The target is the protein archease.

Target sequence: MTYKYLEHEADVGILAIGKTLEEAFSEGAKAMFNVMVDIEGVGAKKEVGIKCKAKDIPALFVEWLNELINKRDVEEMFFSEFKVSVKKNEGYELTGKAIGEKINLDIHQVKTEVKAATYSGLKFEEKNKKYYLQCVLDI

Starting nanobody, numbered sequentially along the chain: QVQLQESGGGLVQPGGSLRLSCAASGSLSGIDLRGWYRQAPGKQRELVAAILRYGNTYYADSVKGRFTISRDNAKNTVYLQMNSLKPEDTAVYYCTAERVFEGEDYWGQGTQVTVSS

Modelled complex:
Amino acid sequence: MTYKYLEHEADVGILAIGKTLEEAFSEGAKAMFNVMVDIEGVGAKKEVGIKCKAKDIPALFVEWLNELINKRDVEEMFFSEFKVSVKKNEGYELTGKAIGEKINLDIHQVKTEVKAATYSGLKFEEKNKKYYLQCVLDI
Amino acid sequence: QVQLQESGGGLVQPGGSLRLSCAASGSLSGIDLRGWYRQAPGKQRELVAAILRYGNTYYADSVKGRFTISRDNAKNTVYLQMNSLKPEDTAVYYCTAERVFEGEDYWGQGTQVTVSS
């Protein structure tokens, strides 16, 4: 057992890349759900609407992920596909869809519970025609 | 201060496979991703695959399902397994270690991959 390994075990987060902002948001959601469950085992059967707002893009990312966690709990679903539209007015508005199915522990391979997406380690960069988003998850 | 060394390039027939390796030396503290870019003659350099600090991966659409990126932390080495190679995969492949949010990128010297009959 080494000190490096223990530090990495305590640190759970996501870093997403997309060619568009919407793709980066979708990839971030996939990354988060794959922390919770083997996402390849989650069928895309039912659609749930998502709406959220924030003053800037990094905050919108956290609100997006936390709204998905809320819908997981309220709908008792895991999600595997995500569609996102972001509009800029004076702040940012997200309209999205999360597609998945009811949680079934006989089928779904559950991993680590995610309680929240946090503002810890929250970073956003637009570089080389790509969008990068990072945050740390409360598990 | 990060030094990267690619290996595994070469000439291969269409449909064949190659495995590229990228060994790193120096400090990897603060590296957000390890990646592979490629550049064909007359074209812009493009990101092909990356493994991110938290373990998730990225692939360009043109290589999804054919290429797999992996990491051996004990050897500080990243691999690109390239299957079902096509002539359009011919390029110089560069490995990277990137501090995306601080704008510090480290690059290998490149390795030629040629897919031809």
């Amino acid at each position: 057992m080494t000190y490096k390994y223990l530090e990495h075990e305590a640190d759970v987060g996501i870093l997403a890349i997309g060619k568009t902002l919407e793709e980066a948001f979708s990839e971030g959601a996939k990354a988060m759900f794959n922390v919770m469950v083997d996402i390849e085992g989650v069928g895309a059967k039912k659609e749930v609407g998502i709406k959220c707002k924030a003053k800037d893009i990094p905050a919108l990312f956290v609100e997006w992920l936390n709204e998905l966690i809320n819908k997981r709990d309220v709908e008792e679903m895991f999600f595997s596909e995500f569609k996102v539209s972001v509009k800029k007015n004076e702040g940012y508005e997200l309209t999205g869809k999360a597609i998945g199915e009811k949680i079934n522990l006989d089928i779904h391979q559950v991993k680590t519970e995610v309680k929240a997406a946090t503002y810890s380690g929250l970073k956003f960069e637009e570089k080389n025609k790509k969008y990068y988003l990072q945050c740390v998850l409360d598990i | 201060q990060v030094q990267l060394q690619e290996s595994g390039g070469g000439l291969v027939q269409p449909g064949g496979s190659l495995r590229l390796s990228c060994a790193a030396s120096g400090s990897l503290s603060g590296i957000d991703l390890r990646g592979w870019y490629r550049q064909a003659p007359g074209k812009q350099r493009e990101l092909v695959a990356a493994i991110l600090r938290y373990g998730n991966t990225y692939y360009a659409d043109s290589v999804k399902g054919r290429f797999t990126i992996s990491r051996d932390n004990a050897k500080n080495t990243v691999y690109l397994q390239m299957n079902s190679l096509k002539p359009e995969d011919t390029a110089v492949y560069y490995c990277t270690a990137e501090r995306v949010f601080e704008g510090e990128d480290y690059w290998g010297q490149g390795t030629q991959v040629t897919v031809s009959s």

All structures here are computed, and so is every verdict on whether a change helps, harms or preserves binding; nothing is measured.

## Variant 1: Phe101Thr

Relative to the starting design, Phe101Thr makes the predicted interaction with the target much weaker. The binder's Phe101 sits in CDR3, where it rests against the target's Leu15, Lys123, Phe124, Glu125, Tyr132 and Gln134. All of these lie in strands. Several are polar, but their carbon stems offer a surface that a broad, flat ring can cover. With threonine, the binder can no longer be placed on the target with confidence, probably because so short a side chain leaves most of that patch bare. The starting design remains the running best.

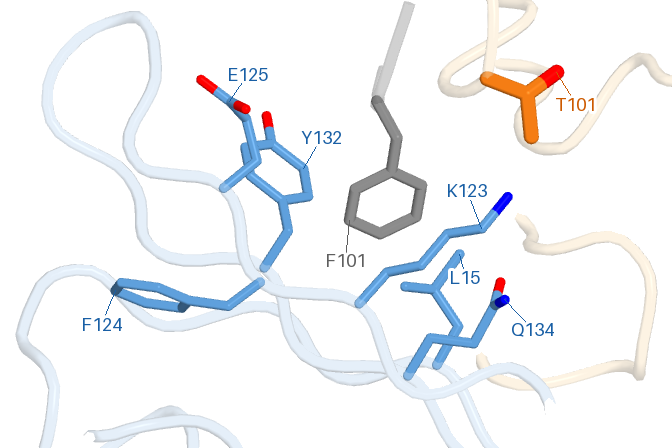
Phe101Thr laid onto the earlier design's pose, with the old side chain gray, the new one orange and target residues, including Leu15, Phe124 and Tyr132, blue. Only one of the repeated predictions is pictured each time, with dashes for its possible hydrogen bonds; the description keeps to bonds found in a majority of the models.

## Variant 2: Ser29Phe and Asn56Ser

Following Ser29Phe and Asn56Ser, this binder is expected to bind the target far less tightly. The binder's Ser29, in CDR1, has no lasting contact with the target, while its Asn56, in CDR2, hydrogen-bonds to the backbone of the target's Leu15. The variant yields no reliable binding geometry. Serine may be too short to make that bond and too small to offer anything in its place, but this pair alone cannot tell us which substitution is responsible. Neither is kept.

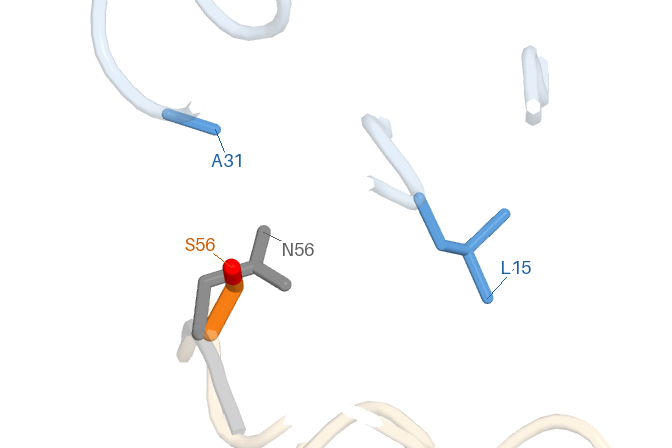
Asn56Ser laid onto the earlier design's pose, beside the target's Leu15 and Ala31.

## Variant 3: Asp32Tyr and Leu52Arg

The combination of Asp32Tyr and Leu52Arg is predicted to be strongly unfavorable for binding. The binder's Asp32, in CDR1, only grazes the target's Leu15 and Gln134. Its Leu52, in CDR2, lies against the target's Leu15 and Ile17, a meeting of hydrophobic side chains. After the substitutions, the model cannot settle on a complex. Arginine would bring a charge onto that oily surface, and tyrosine might crowd the interface, so either could contribute. Both are dropped.

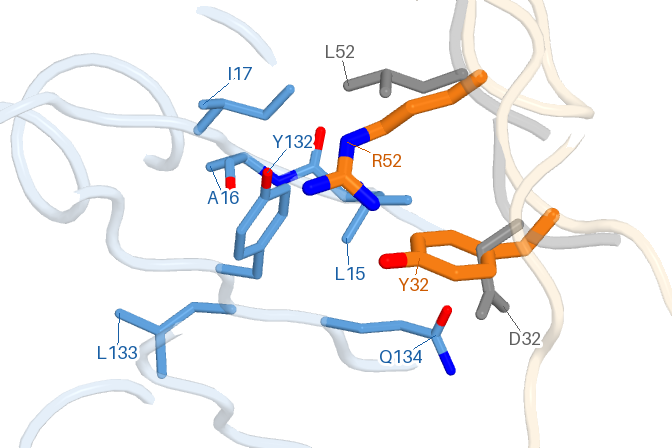
Leu52Arg and Asp32Tyr laid onto the earlier design's pose, near the target's Leu15, Ile17, Tyr132 and Gln134.

## Variant 4: Gly103Arg

Gly103Arg is a probable improvement in binding. Glycine has no side chain, and at this CDR3 position it merely brushes the target's Lys127. Arginine lies along the target's Glu125, forms a salt bridge with it and hydrogen-bonds to the backbone of Glu126. A long side chain with a positive tip suits this acidic stretch of strand.

Other contacts shift too. The binder's Glu98 gains a salt bridge with the target's Lys127, and its Leu52 now reaches Ala16, while its Tyr54 loses touch with Gln134. The benefit may therefore reflect both the arginine's own bonds and a small resettling of the loops. This variant becomes the running best, and Arg103 is carried forward.

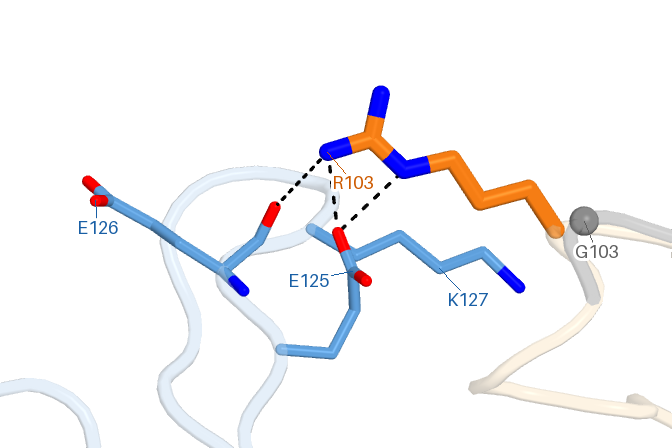
Gly103Arg beside the target's Glu125, Glu126 and Lys127.

## Variant 5: Glu98Asn

Glu98Asn is likely a large setback for binding. In the running best, the binder's Glu98, in CDR3, pairs with the target's Lys127. Asparagine is shorter and uncharged, and it keeps no consistent contact with the target. The binder's Arg103 also stops lying against Glu125 and loses its hydrogen bond to the Glu126 backbone. One reading is that the Glu98 salt bridge holds CDR3 where the arginine can do its work, which would explain why the damage spreads beyond the substituted residue. Glu98 stays.

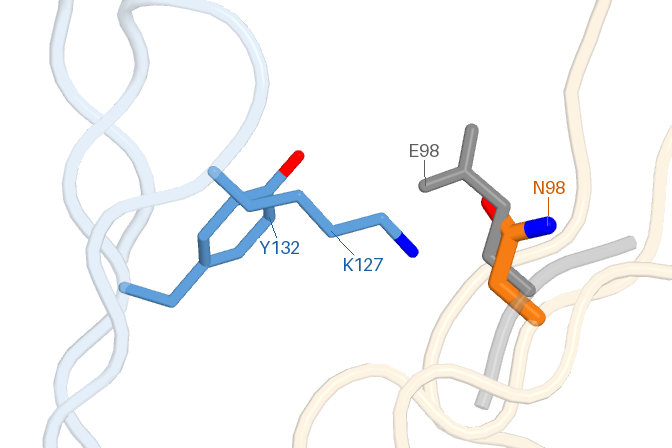
Glu98Asn with the target's Lys127 and Tyr132.

## Variant 6: Ser29Phe

Here Ser29Phe keeps predicted binding about steady. Neither serine nor phenylalanine at this CDR1 position engages the target in any sustained way, so the added ring has no target surface to bury. The substitution is not adopted.

This result helps interpret variant 2. Since Ser29Phe is tolerated alone, Asn56Ser is the likelier cause of that loss, although the two variants were built on slightly different backgrounds.

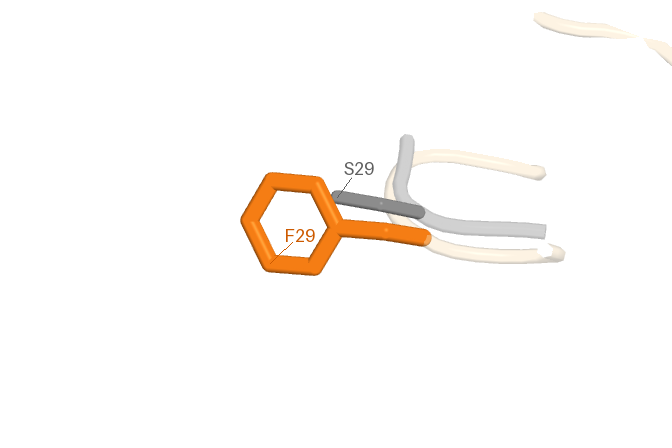
Ser29Phe, with no target residue close enough to be drawn.

## Variant 7: Leu52Phe and Phe101Leu

Relative to the running best, Leu52Phe together with Phe101Leu makes the modelled interaction much weaker. The binder's Leu52 covers the target's Leu15, Ala16 and Ile17, and its Phe101 spans the patch around Phe124 and Tyr132. With the two side chains exchanged, no dependable complex emerges. The binder's overall composition is unchanged, which suggests that shape matters as well as hydrophobicity. A ring may be too bulky at 52, leucine too small at 101, or both. The running best stands.

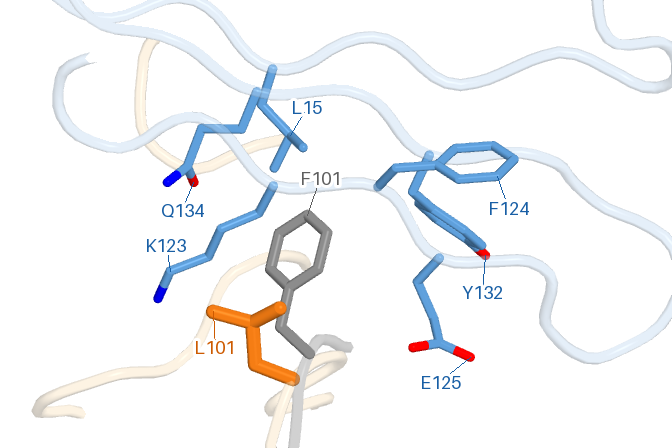
Phe101Leu laid onto the earlier design's pose, among target residues including Leu15, Phe124, Tyr132 and Gln134.

## Variant 8: Asn56Trp and Val100Ile

Following Asn56Trp and Val100Ile, this binder is predicted to bind the target more tightly. At binder position 56, the hydrogen bond to the Leu15 backbone disappears, and tryptophan reaches a helix of the target. There it hydrogen-bonds to Glu27 and lies against Lys30, Ala31 and Asn34. An indole suits such a mixed surface, offering both a wide nonpolar face and an NH donor. In CDR3, Ile100 touches the target's Glu125 and Tyr132, just as valine did.

Elsewhere, the binder's Tyr54 regains Gln134, its Leu33 loses contact with Tyr132, and its Arg103 no longer lies along Glu125, though their salt bridge persists. The helix contacts are the most visible gain, but neither substitution is tested alone, so the credit belongs to the pair. Notice also that the old backbone bond is dispensable, at least when other contacts replace it. Both substitutions enter the new running best.

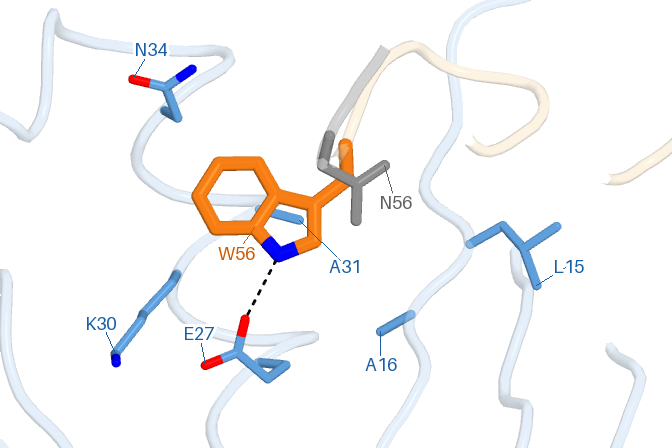
Asn56Trp with the target's Leu15, Glu27, Lys30, Ala31 and Asn34.

## Variant 9: Leu52Arg

The computed effect of Leu52Arg alone is strongly unfavorable for binding. The binder's leucine sits on the target's Leu15, Ala16 and Ile17, and with arginine the placement of the whole binder becomes uncertain. These target residues offer no negative charge to compensate for burying a positive one. This substitution could thus account for the outcome of variant 3, leaving the effect of Asp32Tyr unknown. Leu52 is retained.

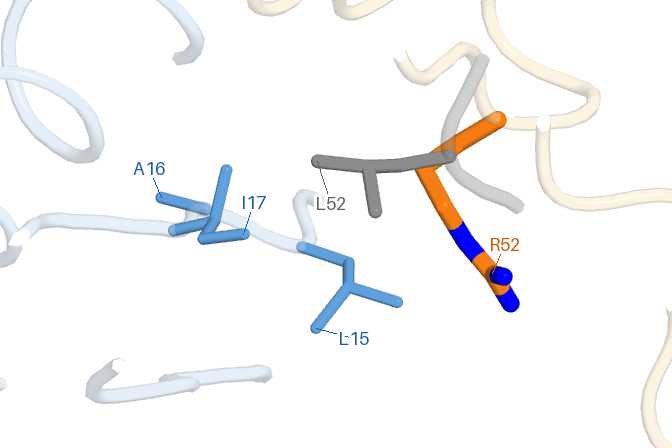
Leu52Arg laid onto the earlier design's pose, against the target's Leu15, Ala16 and Ile17.

## Variant 10: Asp105Leu

Asp105Leu is a probable impairment of binding, and a large one. The binder's Asp105, in CDR3, forms a salt bridge with the target's Lys127, the same lysine that Glu98 engages. Leucine cannot pair with a charge, and the variant has no convincing bound arrangement. Taken with variant 5, this suggests that both acidic residues are needed, and that neither can cover for the other. The substitution is discarded.

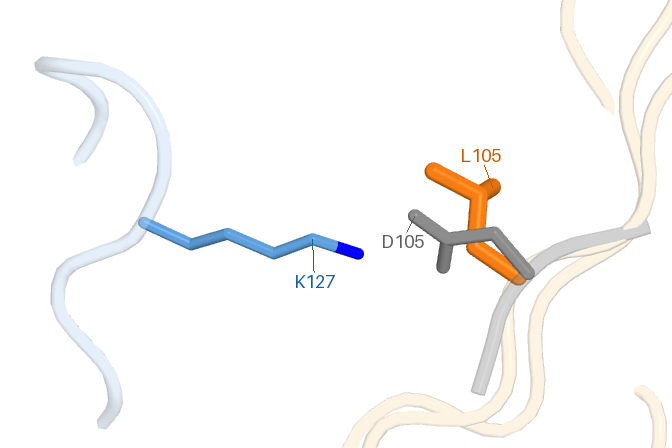
Asp105Leu laid onto the earlier design's pose, beside the target's Lys127.

## Variant 11: Tyr54Asn

Tyr54Asn is likely a major setback for binding. The binder's Tyr54, in CDR2, lies over the target's Gly13 and Ile14 and touches Gln134. Because glycine has no side chain, it leaves the strand's backbone open for a flat ring to approach closely. Asparagine is smaller and more polar and presumably cannot cover the same area, and the model finds no trustworthy way to dock the variant. Tyr54 stays.

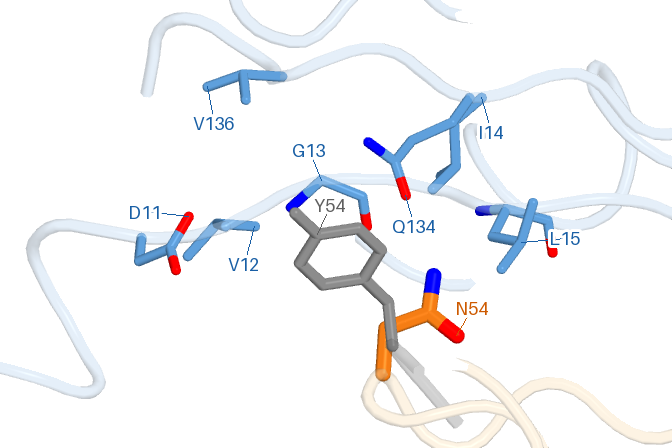
Tyr54Asn laid onto the earlier design's pose, near the target's Gly13, Ile14 and Gln134.

## Variant 12: Leu52Ala

Here Leu52Ala sharply lowers predicted binding. Alanine trims the binder's side chain to a methyl group, and the contacts with the target's Leu15, Ala16 and Ile17 give way to an ill-defined complex. Unlike arginine, alanine adds neither charge nor bulk. The inference is that leucine actively contributes by filling this space, so being nonpolar is not enough. The running best is unchanged.

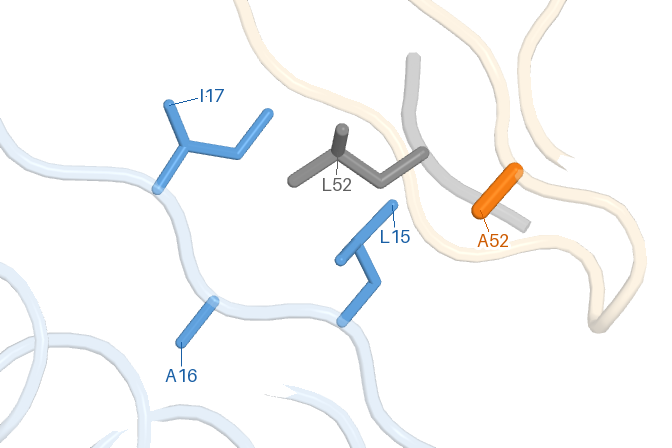
Leu52Ala beside the target's Leu15, Ala16 and Ile17.

## Variant 13: Leu52Asp and Tyr54Thr

Relative to the running best, Leu52Asp with Tyr54Thr makes the computed interaction far weaker. Between them, the binder's Leu52 and Tyr54 cover the target's strand from Gly13 to Ile17. Aspartate puts a charge against its hydrophobic part, threonine removes the ring, and no binding mode can be assigned with confidence. Their separate effects are unknown, though both positions have already proved sensitive to single substitutions. Neither is carried forward.

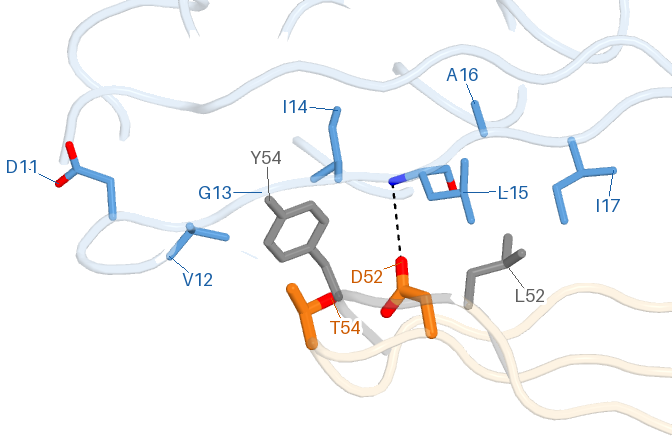
Tyr54Thr and Leu52Asp along the target's residues Asp11 to Ile17.

## Variant 14: Arg53Thr

Following Arg53Thr, this binder is expected to hold the target much less tightly. The binder's Arg53, in CDR2, makes only glancing contact with the target's Leu15 and Gln134, yet with threonine the complex is no longer reliably predicted. The contacts do not explain so large a loss. Arg53 might support the loop that presents Leu52 and Tyr54, but that is conjecture. The arginine is kept.

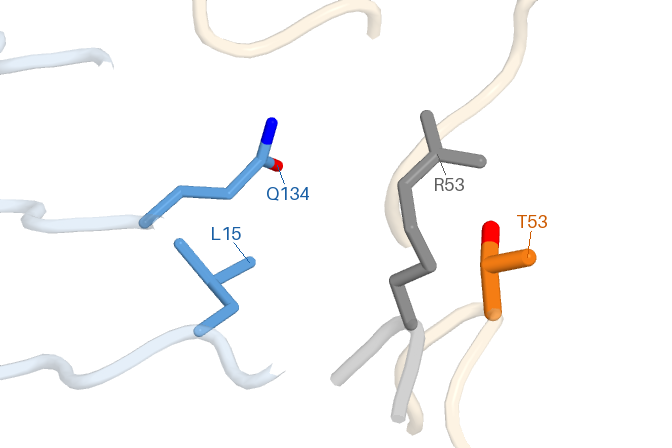
Arg53Thr near the target's Leu15 and Gln134.

## Variant 15: Arg53Leu and Tyr54Pro

The pair Arg53Leu and Tyr54Pro is predicted to be highly unfavorable for binding. The binder gives up both the arginine's light touch on the target's Leu15 and Gln134 and the tyrosine's cover of Gly13, Ile14 and Gln134, and its position on the target becomes doubtful. Proline also restricts the backbone and could reshape CDR2. Either substitution might be enough to cause the loss, and both are set aside.

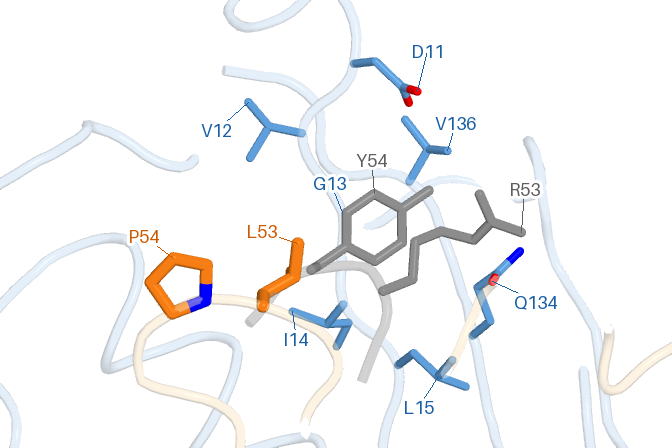
Tyr54Pro and Arg53Leu laid onto the earlier design's pose, near the target's Gly13, Ile14, Leu15 and Gln134.

## Variant 16: Phe101Leu

Phe101Leu alone is a probable impairment of binding, again a large one. The binder's ring reaches from the target's Leu15 across Lys123, Phe124 and Glu125 to Tyr132 and Gln134, whereas the leucine variant gives no credible complex. Since both threonine and hydrophobic leucine fall short, this site seems to need the breadth and flatness of an aromatic ring. The substitution could also explain variant 7, so Leu52Phe cannot be judged from that pair. Phe101 stays.

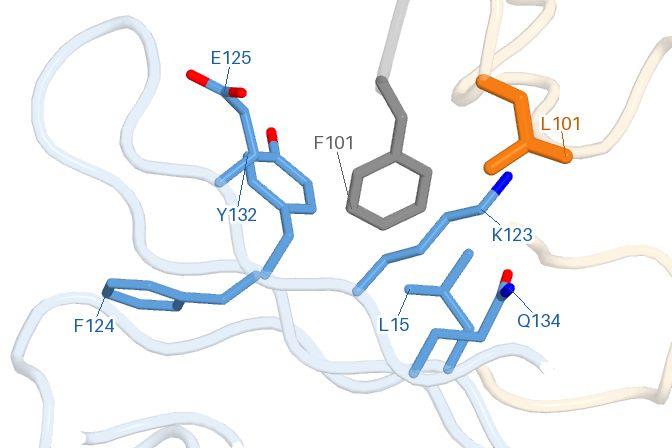
Phe101Leu laid onto the earlier design's pose, with the target's Leu15, Lys123, Phe124, Glu125, Tyr132 and Gln134.

## The final design

The best design overall is variant 8, carrying Asn56Trp, Val100Ile and Gly103Arg. It is predicted to bind far better than the starting nanobody, and its interface is modelled with confidence.

Final sequence: QVQLQESGGGLVQPGGSLRLSCAASGSLSGIDLRGWYRQAPGKQRELVAAILRYGWTYYADSVKGRFTISRDNAKNTVYLQMNSLKPEDTAVYYCTAERIFEREDYWGQGTQVTVSS

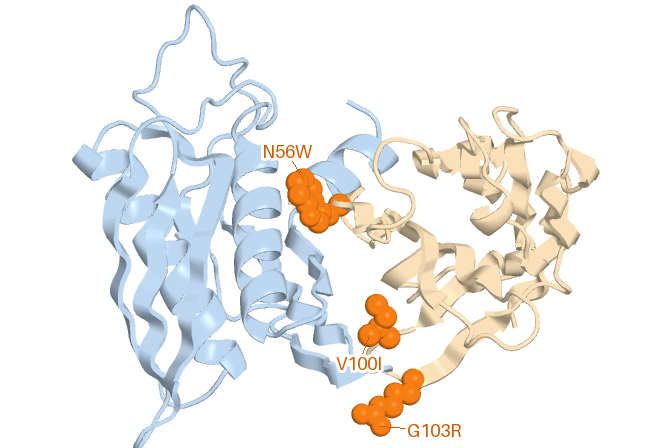
The whole final complex, with the target pale blue, the binder pale orange and the side chains that differ from the start as orange spheres.

## What this target wants

The predictions favor a binder that covers the target's strands with well-fitted hydrophobic side chains. That means phenylalanine at binder position 101 over the Phe124 and Tyr132 patch, leucine at 52 against Leu15 to Ile17, and tyrosine at 54 over Gly13 and Ile14. Tryptophan at 56, reaching the helix from Glu27 to Asn34, is favored in combination with isoleucine at 100.

They also favor complementary charges in CDR3, with Glu98 and Asp105 facing the target's Lys127, and Arg103 facing its Glu125. The binder's Tyr58 contacts the target's Ile17 and Lys130, and its framework Asp61 pairs with Lys19, but neither position is tested.

The changes to avoid, by these predictions, are shrinking the rings at 54 or 101, putting a charge or a tiny side chain at 52, neutralizing 98 or 105, and probably serine at 56. Arg53 is best preserved despite its slight contact, and added bulk at 29 brings no expected gain.